Q: The target is an HTH hxlR-type domain-containing protein from the Terrabacteria group: MKKLIVFTDEDCPIRYACHAIQGKWKLPVIYVLCENGTLRYNELKKALGVTNVMLSNTLKEMEEEGLVIRRQYNEIPPRVDYSLTEISMMLLPVIKEFSVWGEFLMEHERANSNSKSNNHQDDASTSANEETVITKESIS

The starting design is a 92-residue minibinder: SNKAANFREMLEVLRRMIRKAEKKAKQKLSKKELRMFFKLVRLFKQSAEVLIEAIEKQNDDSEPMRRVLRMGKRLKRRAKELMEIIAEKINQ

Predicted starting complex, target first:
Amino acid sequence: MKKLIVFTDEDCPIRYACHAIQGKWKLPVIYVLCENGTLRYNELKKALGVTNVMLSNTLKEMEEEGLVIRRQYNEIPPRVDYSLTEISMMLLPVIKEFSVWGEFLMEHERANSNSKSNNHQDDASTSANEETVITKESIS
Amino acid sequence: SNKAANFREMLEVLRRMIRKAEKKAKQKLSKKELRMFFKLVRLFKQSAEVLIEAIEKQNDDSEPMRRVLRMGKRLKRRAKELMEIIAEKINQ
């Protein structure tokens, strides 16, 4: 009988990490800041394509959890921008690879949709996924 | 307001992280502490690499952008040099 790897909250770094970044928008916020540097609220909103309520709540949570720094400048009108904290900065190489995997997932879903539309032929779905994956990695 | 300033602020966070790590490397640390510290500084180097790539993707050859790119490369080099110092201490 094989021994199973057993996880507990106290001793499982991966479960702890998952809890820290849970939610739909925390990783996308960090990713956008990574790709563009420090951004103002409206720039983040445009980059993510989300409502004011969703972004505002996400940024408030992230600030409270120490994942972003909010800075307000004395200007007229006031300017507010967001940057990564030291903890979030450590996450950048992980998010980069997570984004690469996300690209593969997007291509997997497109290939399935095309396959259904074209009365599925085994060859077409497999080729599309492999070509897209290679091309994106070569370019990035 | 511009891309270079946005990236410079992000790189300043990383610079402070690396500076703190350089100071810590002067302290007496156990081999277990040195191994964990090595992994931490490796993450800093890799974070610099991600930011360098993001800066290069802008395809902006302006002087301000060239300056932030040089800053990113300098931070990567500092992190790499610190990793070498820590590795030498582990092997002593």

Where do they meet?

A: Binder helices 1 and 2 cover the target's Leu33 to Thr38 stretch and a helical surface bearing Met89, Met90, Leu92 and Pro93. Target Glu35, Glu86 and Lys96 offer charged partners. All structures and binding changes here are computed, with no measurement to confirm them.

Q: Trial 1 changes the binder's methionine 10 to glutamine and lysine 20 to arginine. Met10 packs against target Leu33, Gly37, Leu84 and Met89; Lys20 pairs with target Glu86. What happens?

A: Predicted affinity is essentially unchanged, so the starting design remains the running best. Arg20 keeps the salt bridge. Gln10 loses Met89 but hydrogen-bonds to Leu33's backbone, perhaps an even trade.

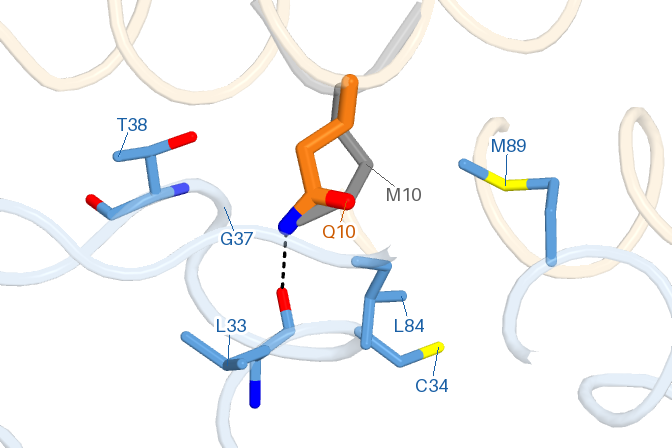
Methionine 10 to glutamine near target Leu33, Gly37 and Leu84, with the old side chain gray, the new orange and target residues blue. These views use one predicted model apiece and draw its polar contacts as dashes; the text goes by what most predictions agree on, which may be fewer bonds.

Q: Trial 2 takes that same methionine 10 to leucine, and leucine 40, which touches target Met90, to lysine.

A: Predicted affinity increases, and both edits carry forward. Leu10 contacts target Gly37, Leu84 and Met89, while Lys40 still reaches Met90. Leucine, less flexible than methionine, may cost less to hold in place, but neither edit can be credited alone.

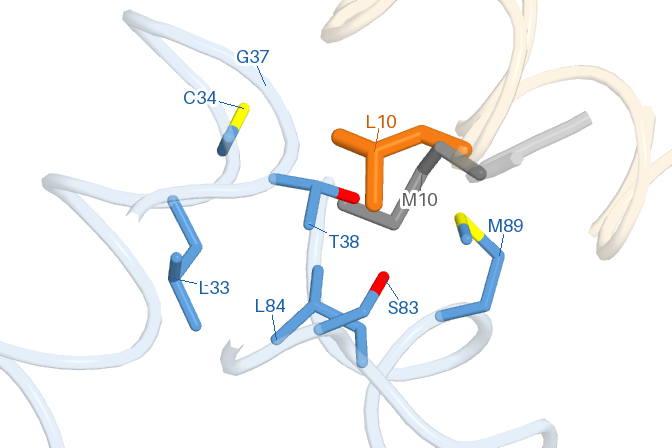
Methionine 10 to leucine beside target Gly37, Leu84 and Met89.

Q: Trial 3 tries phenylalanine 7 to threonine and leucine 51 to isoleucine. Phe7 lies across target Glu35, Asn36 and Gly37; Leu51 meets target Leu92.

A: The predicted effect is negative, so neither is kept. Ile51 retains Leu92, but Thr7 only grazes Asn36 and Gly37. Losing the ring's broad surface is the likelier cost.

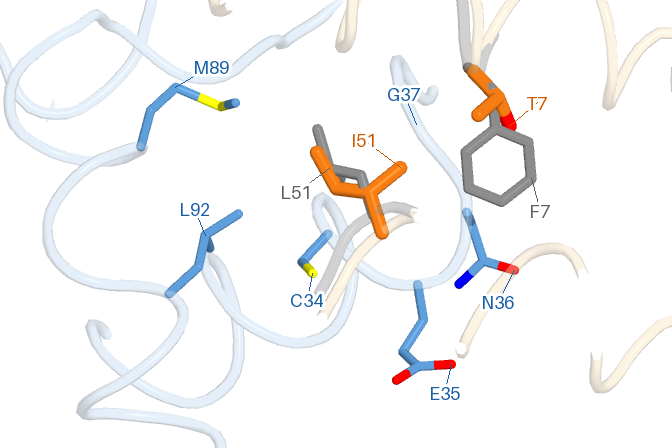
Phenylalanine 7 to threonine and leucine 51 to isoleucine, with target Asn36, Gly37 and Leu92.

Q: Trial 4 changes that phenylalanine 7 to asparagine, and glutamine 46, resting on target Pro93, to leucine.

A: Predicted affinity decreases sharply, and the running best stands. Leu46 keeps Pro93, but Asn7 finds no lasting contact, and binder Asn6 loses its hydrogen bonds to target Thr38. The ring may help seat its neighbor.

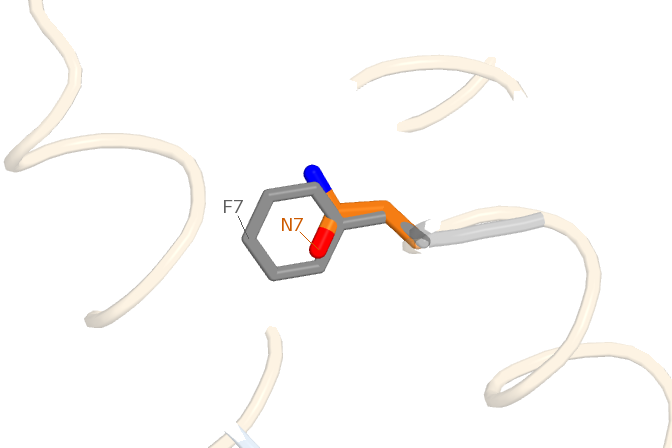
Phenylalanine 7 to asparagine, with the old binder overlaid on the new pose.

Q: Trial 5 combines asparagine 6 to threonine with glutamine 46 to valine. Asn6 touches target Gly37 and hydrogen-bonds to target Thr38 through both backbone and side chain; Gln46 touches target Pro93.

A: The pair has a negative predicted effect and is dropped. Thr6 keeps the backbone-to-backbone bond, but its side chain bonds to target Asn36's backbone instead. Val46 still meets Pro93. The redirected bond may matter, as may placing two beta-branched residues, which helices disfavor.

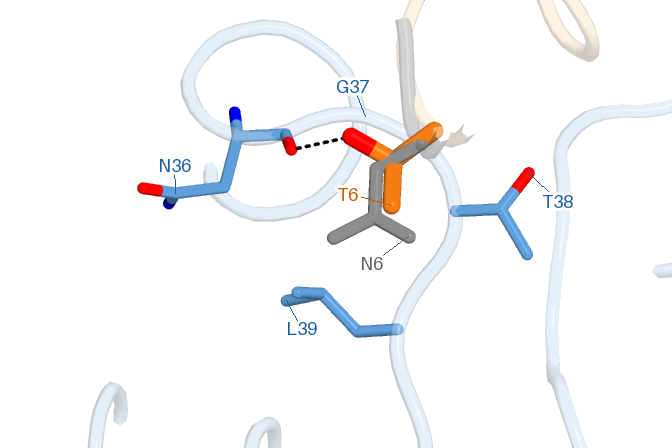
Asparagine 6 to threonine near target Asn36, Gly37 and Thr38.

Q: Trial 6 brings glutamate 9 to valine and valine 50 to histidine. Glu9 sits against target Thr38, pairing with Arg71 near Asp81; Val50 contacts target Leu92 and Lys96.

A: There is a large decrease in predicted affinity, and both are discarded. No reliable binding arrangement emerges. Valine cannot make Glu9's polar interactions, and histidine may crowd Leu92.

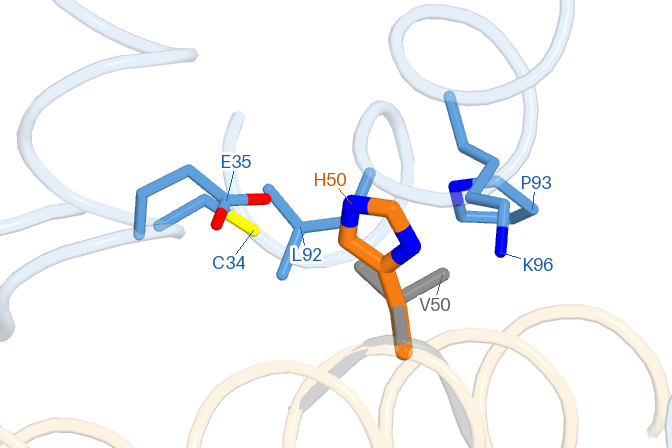
Valine 50 to histidine, overlaid on the earlier pose near target Leu92 and Lys96.

Q: Trial 7 makes asparagine 6 to isoleucine and glutamine 58 to glutamate. Asn6 bonds to target Thr38, and Gln58 to target Glu35's backbone.

A: The predicted effect is strongly negative; neither stays. The binder shifts, Ile6 touches only target Asn36, and both Glu58 and binder Phe7 lose contact. Neither new side chain can donate a hydrogen bond, and Glu35 may repel Glu58.

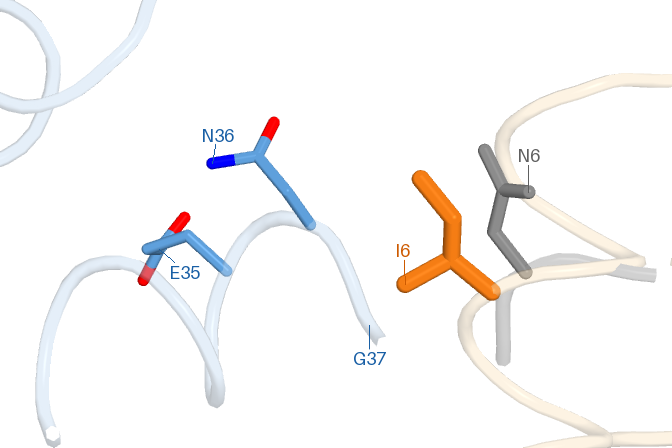
Asparagine 6 to isoleucine near target Asn36, with the old binder overlaid on the new pose.

Q: Trial 8 is methionine 17 to leucine with alanine 54 to lysine. Met17 leans on target Glu86 and Met89, Ala54 on target Glu35.

A: Predicted affinity decreases greatly, leaving the running best in place. The complex is too uncertain to assign contacts. Lysine might lack room despite Glu35's opposite charge, or leucine might lack methionine's reach.

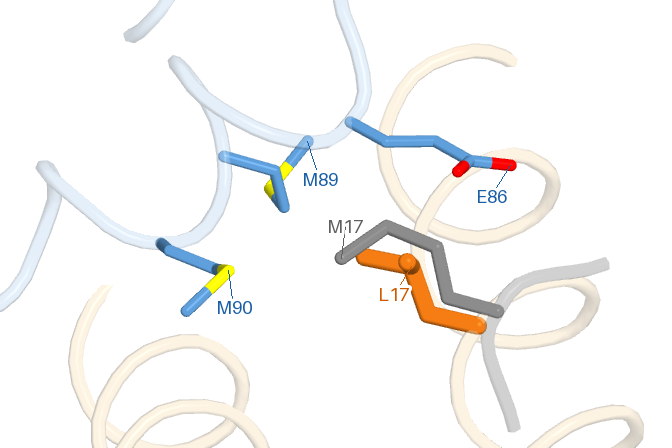
Methionine 17 to leucine beside target Glu86, Met89 and Met90.

Q: Trial 9 changes leucine 43 to isoleucine and glutamine 58 to histidine. Leu43 brushes target Met90 and Pro93; Gln58 bonds to target Glu35's backbone.

A: The predicted effect is positive, making this the running best. Ile43 settles against Met90 and His58 preserves the hydrogen bond, though binder Leu10 loses target Met89. Closer packing or a more rigid hydrogen-bond donor could be responsible.

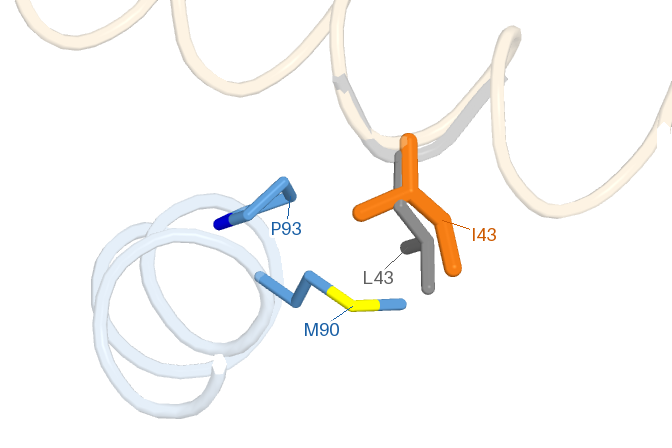
Leucine 43 to isoleucine beside target Met90 and Pro93.

Q: Trial 10 pairs leucine 14 to lysine with alanine 54 to tyrosine. Leu14 contacts target Met89, and Ala54 target Glu35.

A: A steep decrease in predicted affinity rules both out, and the binder has no dependable placement. Burying a charge against Met89 could be costly. Both larger residues at binder position 54 accompany large losses, suggesting tight space, though neither appears alone.

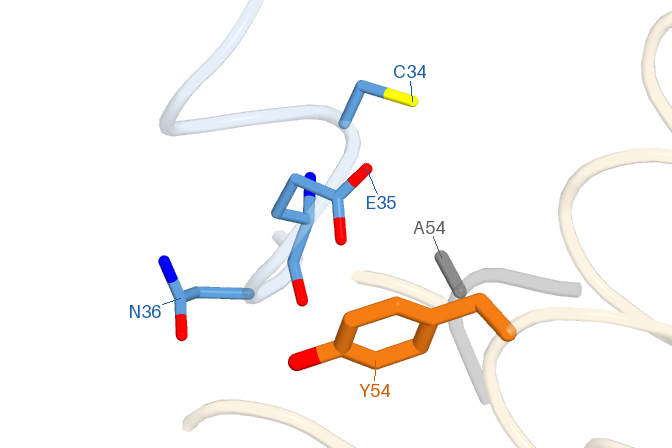
Alanine 54 to tyrosine, overlaid on the earlier pose near target Cys34, Glu35 and Asn36.

Q: Trial 11 returns isoleucine 43 to leucine and adds glutamine 92 to alanine. Ile43 touches target Met90; binder Gln92 has no stable target contact.

A: The predicted effect is neutral, so Ile43 and Gln92 stay. Leu43 again just skims target Met90 and Pro93, Ala92 remains uninvolved, and binder Leu10 regains target Met89. This suggests His58 matters more in trial 9, without proving it.

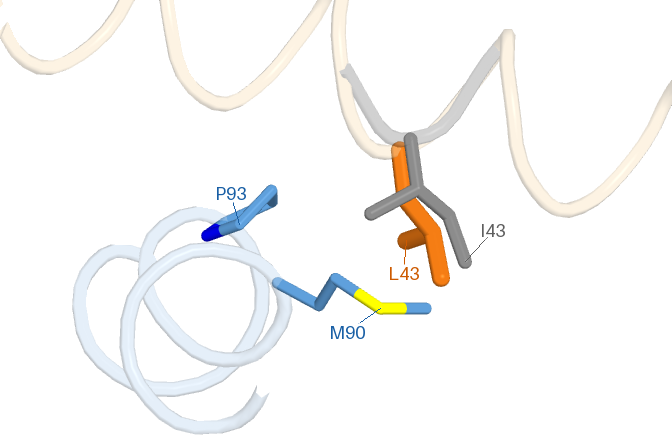
Isoleucine 43 to leucine beside target Met90 and Pro93.

Q: Trial 12 tries phenylalanine 38 to methionine and methionine 83 to glutamate. Neither binder residue touches the target consistently.

A: Predicted affinity holds about level, and the edits are not adopted. The replacements make no lasting contact either, which probably explains the tolerance.

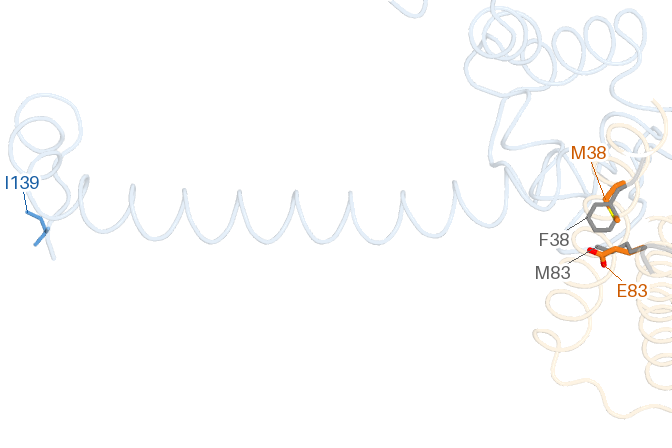
Phenylalanine 38 to methionine and methionine 83 to glutamate, with target Ile139.

Q: Trial 13 changes phenylalanine 7 to tyrosine and glutamate 9 to tyrosine. Phe7 covers target Glu35 to Gly37; Glu9 hydrogen-bonds to target Thr38, close to Asp81.

A: Predicted affinity decreases, so both are set aside. Tyr7 bonds to the backbone of target Cys34 and Glu35 and touches Asn36. Tyr9 leaves Thr38, bonding to target Arg71 and touching Ser83. The new bonds apparently fail to repay the lost Gly37 and Thr38 contacts.

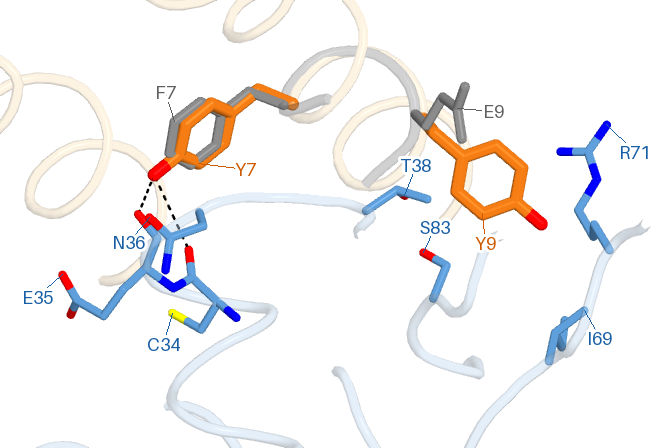
Phenylalanine 7 to tyrosine and glutamate 9 to tyrosine, with target Cys34, Glu35, Thr38 and Arg71.

Q: Trial 14 has serine 47 to glutamine and glutamate 84 to threonine. Ser47 bonds to target Met89's backbone; binder Glu84 is off the interface.

A: The predicted effect is heavily negative, and neither is retained. No trustworthy complex forms in the prediction. Glutamine is probably too long for serine's close approach, although Thr84 could also unsettle binder helix 3.

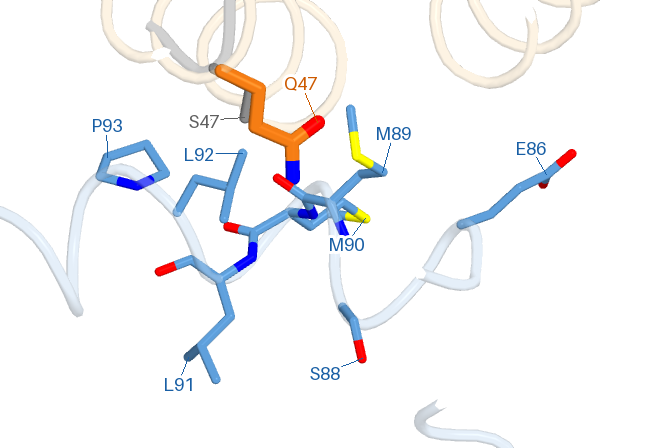
Serine 47 to glutamine, overlaid on the earlier pose near target Met89, Leu92 and Pro93.

Q: Trial 15 makes phenylalanine 44 to tyrosine and lysine 57 to histidine. Phe44 rests on target Met90; Lys57 forms a salt bridge with target Glu35.

A: Predicted affinity hardly moves, and the running best is unchanged. Tyr44 keeps Met90, while His57 only brushes Glu35. That salt bridge may therefore contribute little.

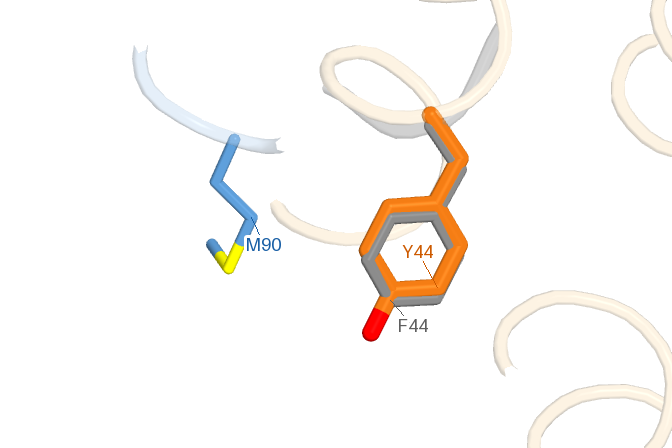
Phenylalanine 44 to tyrosine beside target Met90.

Q: Trial 16 combines leucine 10 to tryptophan with glutamate 84 to proline. Leu10 meets target Gly37 and Leu84; binder Glu84 has no steady partner on the target.

A: Predicted affinity decreases dramatically, so both go. The binder's position becomes uncertain. Tryptophan may overfill a space that accepts methionine, glutamine and leucine, and proline may disrupt binder helix 3.

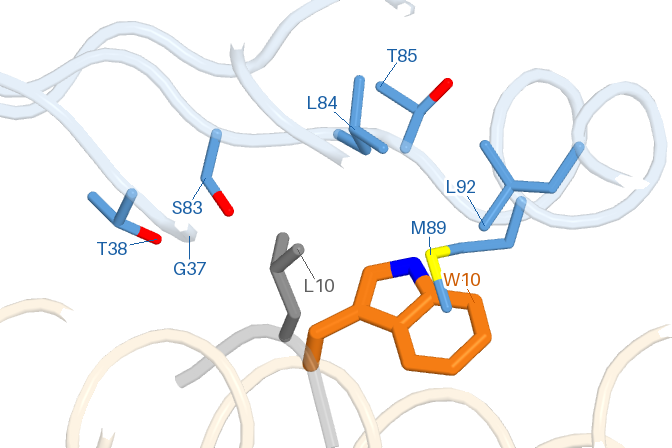
Leucine 10 to tryptophan, overlaid on the earlier pose near target Gly37, Leu84 and Met89.

Q: Trial 17 changes serine 47 to glutamate and leucine 51 to valine. Ser47 bonds to target Met89's backbone, and Leu51 packs against target Leu92.

A: The pair is rejected with a large negative predicted effect. Glu47 presses on target Met89 and Pro93 and bonds to Met90's backbone, Val51 scarcely reaches Leu92, and binder Phe44 loses Met90. A longer, charged residue probably suits this nonpolar surface poorly, and valine seems too short.

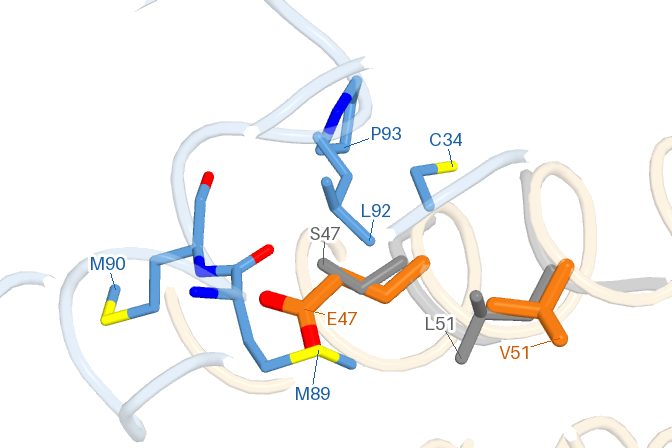
Serine 47 to glutamate and leucine 51 to valine, with target Met89, Met90, Leu92 and Pro93.

Q: Trial 18 tries serine 1 to arginine and glutamate 9 to glycine. Ser1 makes no regular target contact; Glu9 packs against and bonds to target Thr38.

A: Predicted affinity decreases markedly, and neither is kept. No convincing arrangement remains. Glycine is the likelier cause, since it removes the side chain facing Thr38 and tends to loosen helices.

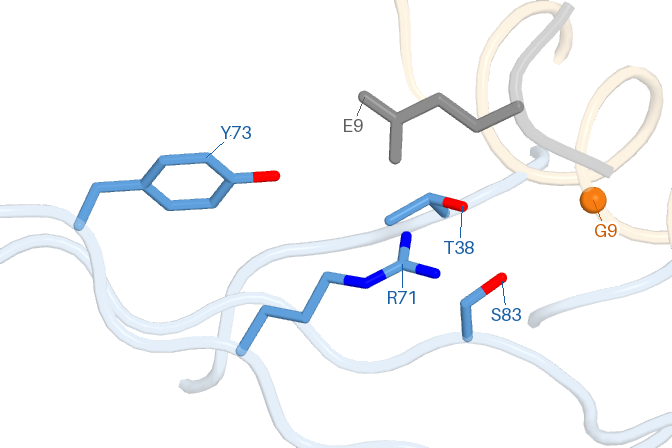
Glutamate 9 to glycine, overlaid on the earlier pose near target Thr38 and Arg71.

Q: Which design is best overall?

A: Trial 9's, with a confidently modelled interface and predicted affinity far above the start. It carries methionine 10 to leucine, leucine 40 to lysine, leucine 43 to isoleucine and glutamine 58 to histidine: SNKAANFRELLEVLRRMIRKAEKKAKQKLSKKELRMFFKKVRIFKQSAEVLIEAIEKHNDDSEPMRRVLRMGKRLKRRAKELMEIIAEKINQ

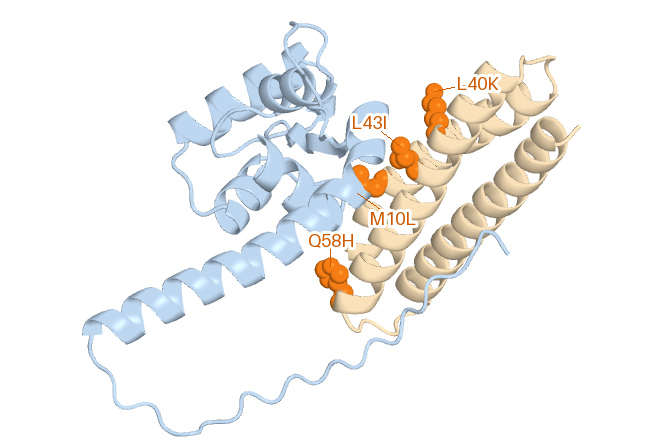
The final complex, with the target pale blue, the binder pale orange and side chains that differ from the start as orange spheres.

Q: What does this target want from a binder?

A: The edits come in pairs, so single-position lessons are inferences. On binder helix 1, the predictions favor Asn6 and Glu9 hydrogen-bonding to target Thr38, Phe7 covering target Glu35 to Gly37, a medium-sized residue such as Leu10, and nonpolar Leu14 and Met17 against target Met89.

On helix 2, they favor small Ser47 at target Met89's backbone, Val50 and Leu51 against target Leu92, and compact Ala54 with a donor such as His58 at target Glu35. Binder positions 20, 43, 44 and 57 appear to tolerate modest changes.

They disfavor extra bulk at binder positions 10, 47, 50 and 54, a charge at 14, an acid at 58, and giving up the contacts with the target's Gly37 and Thr38 loop.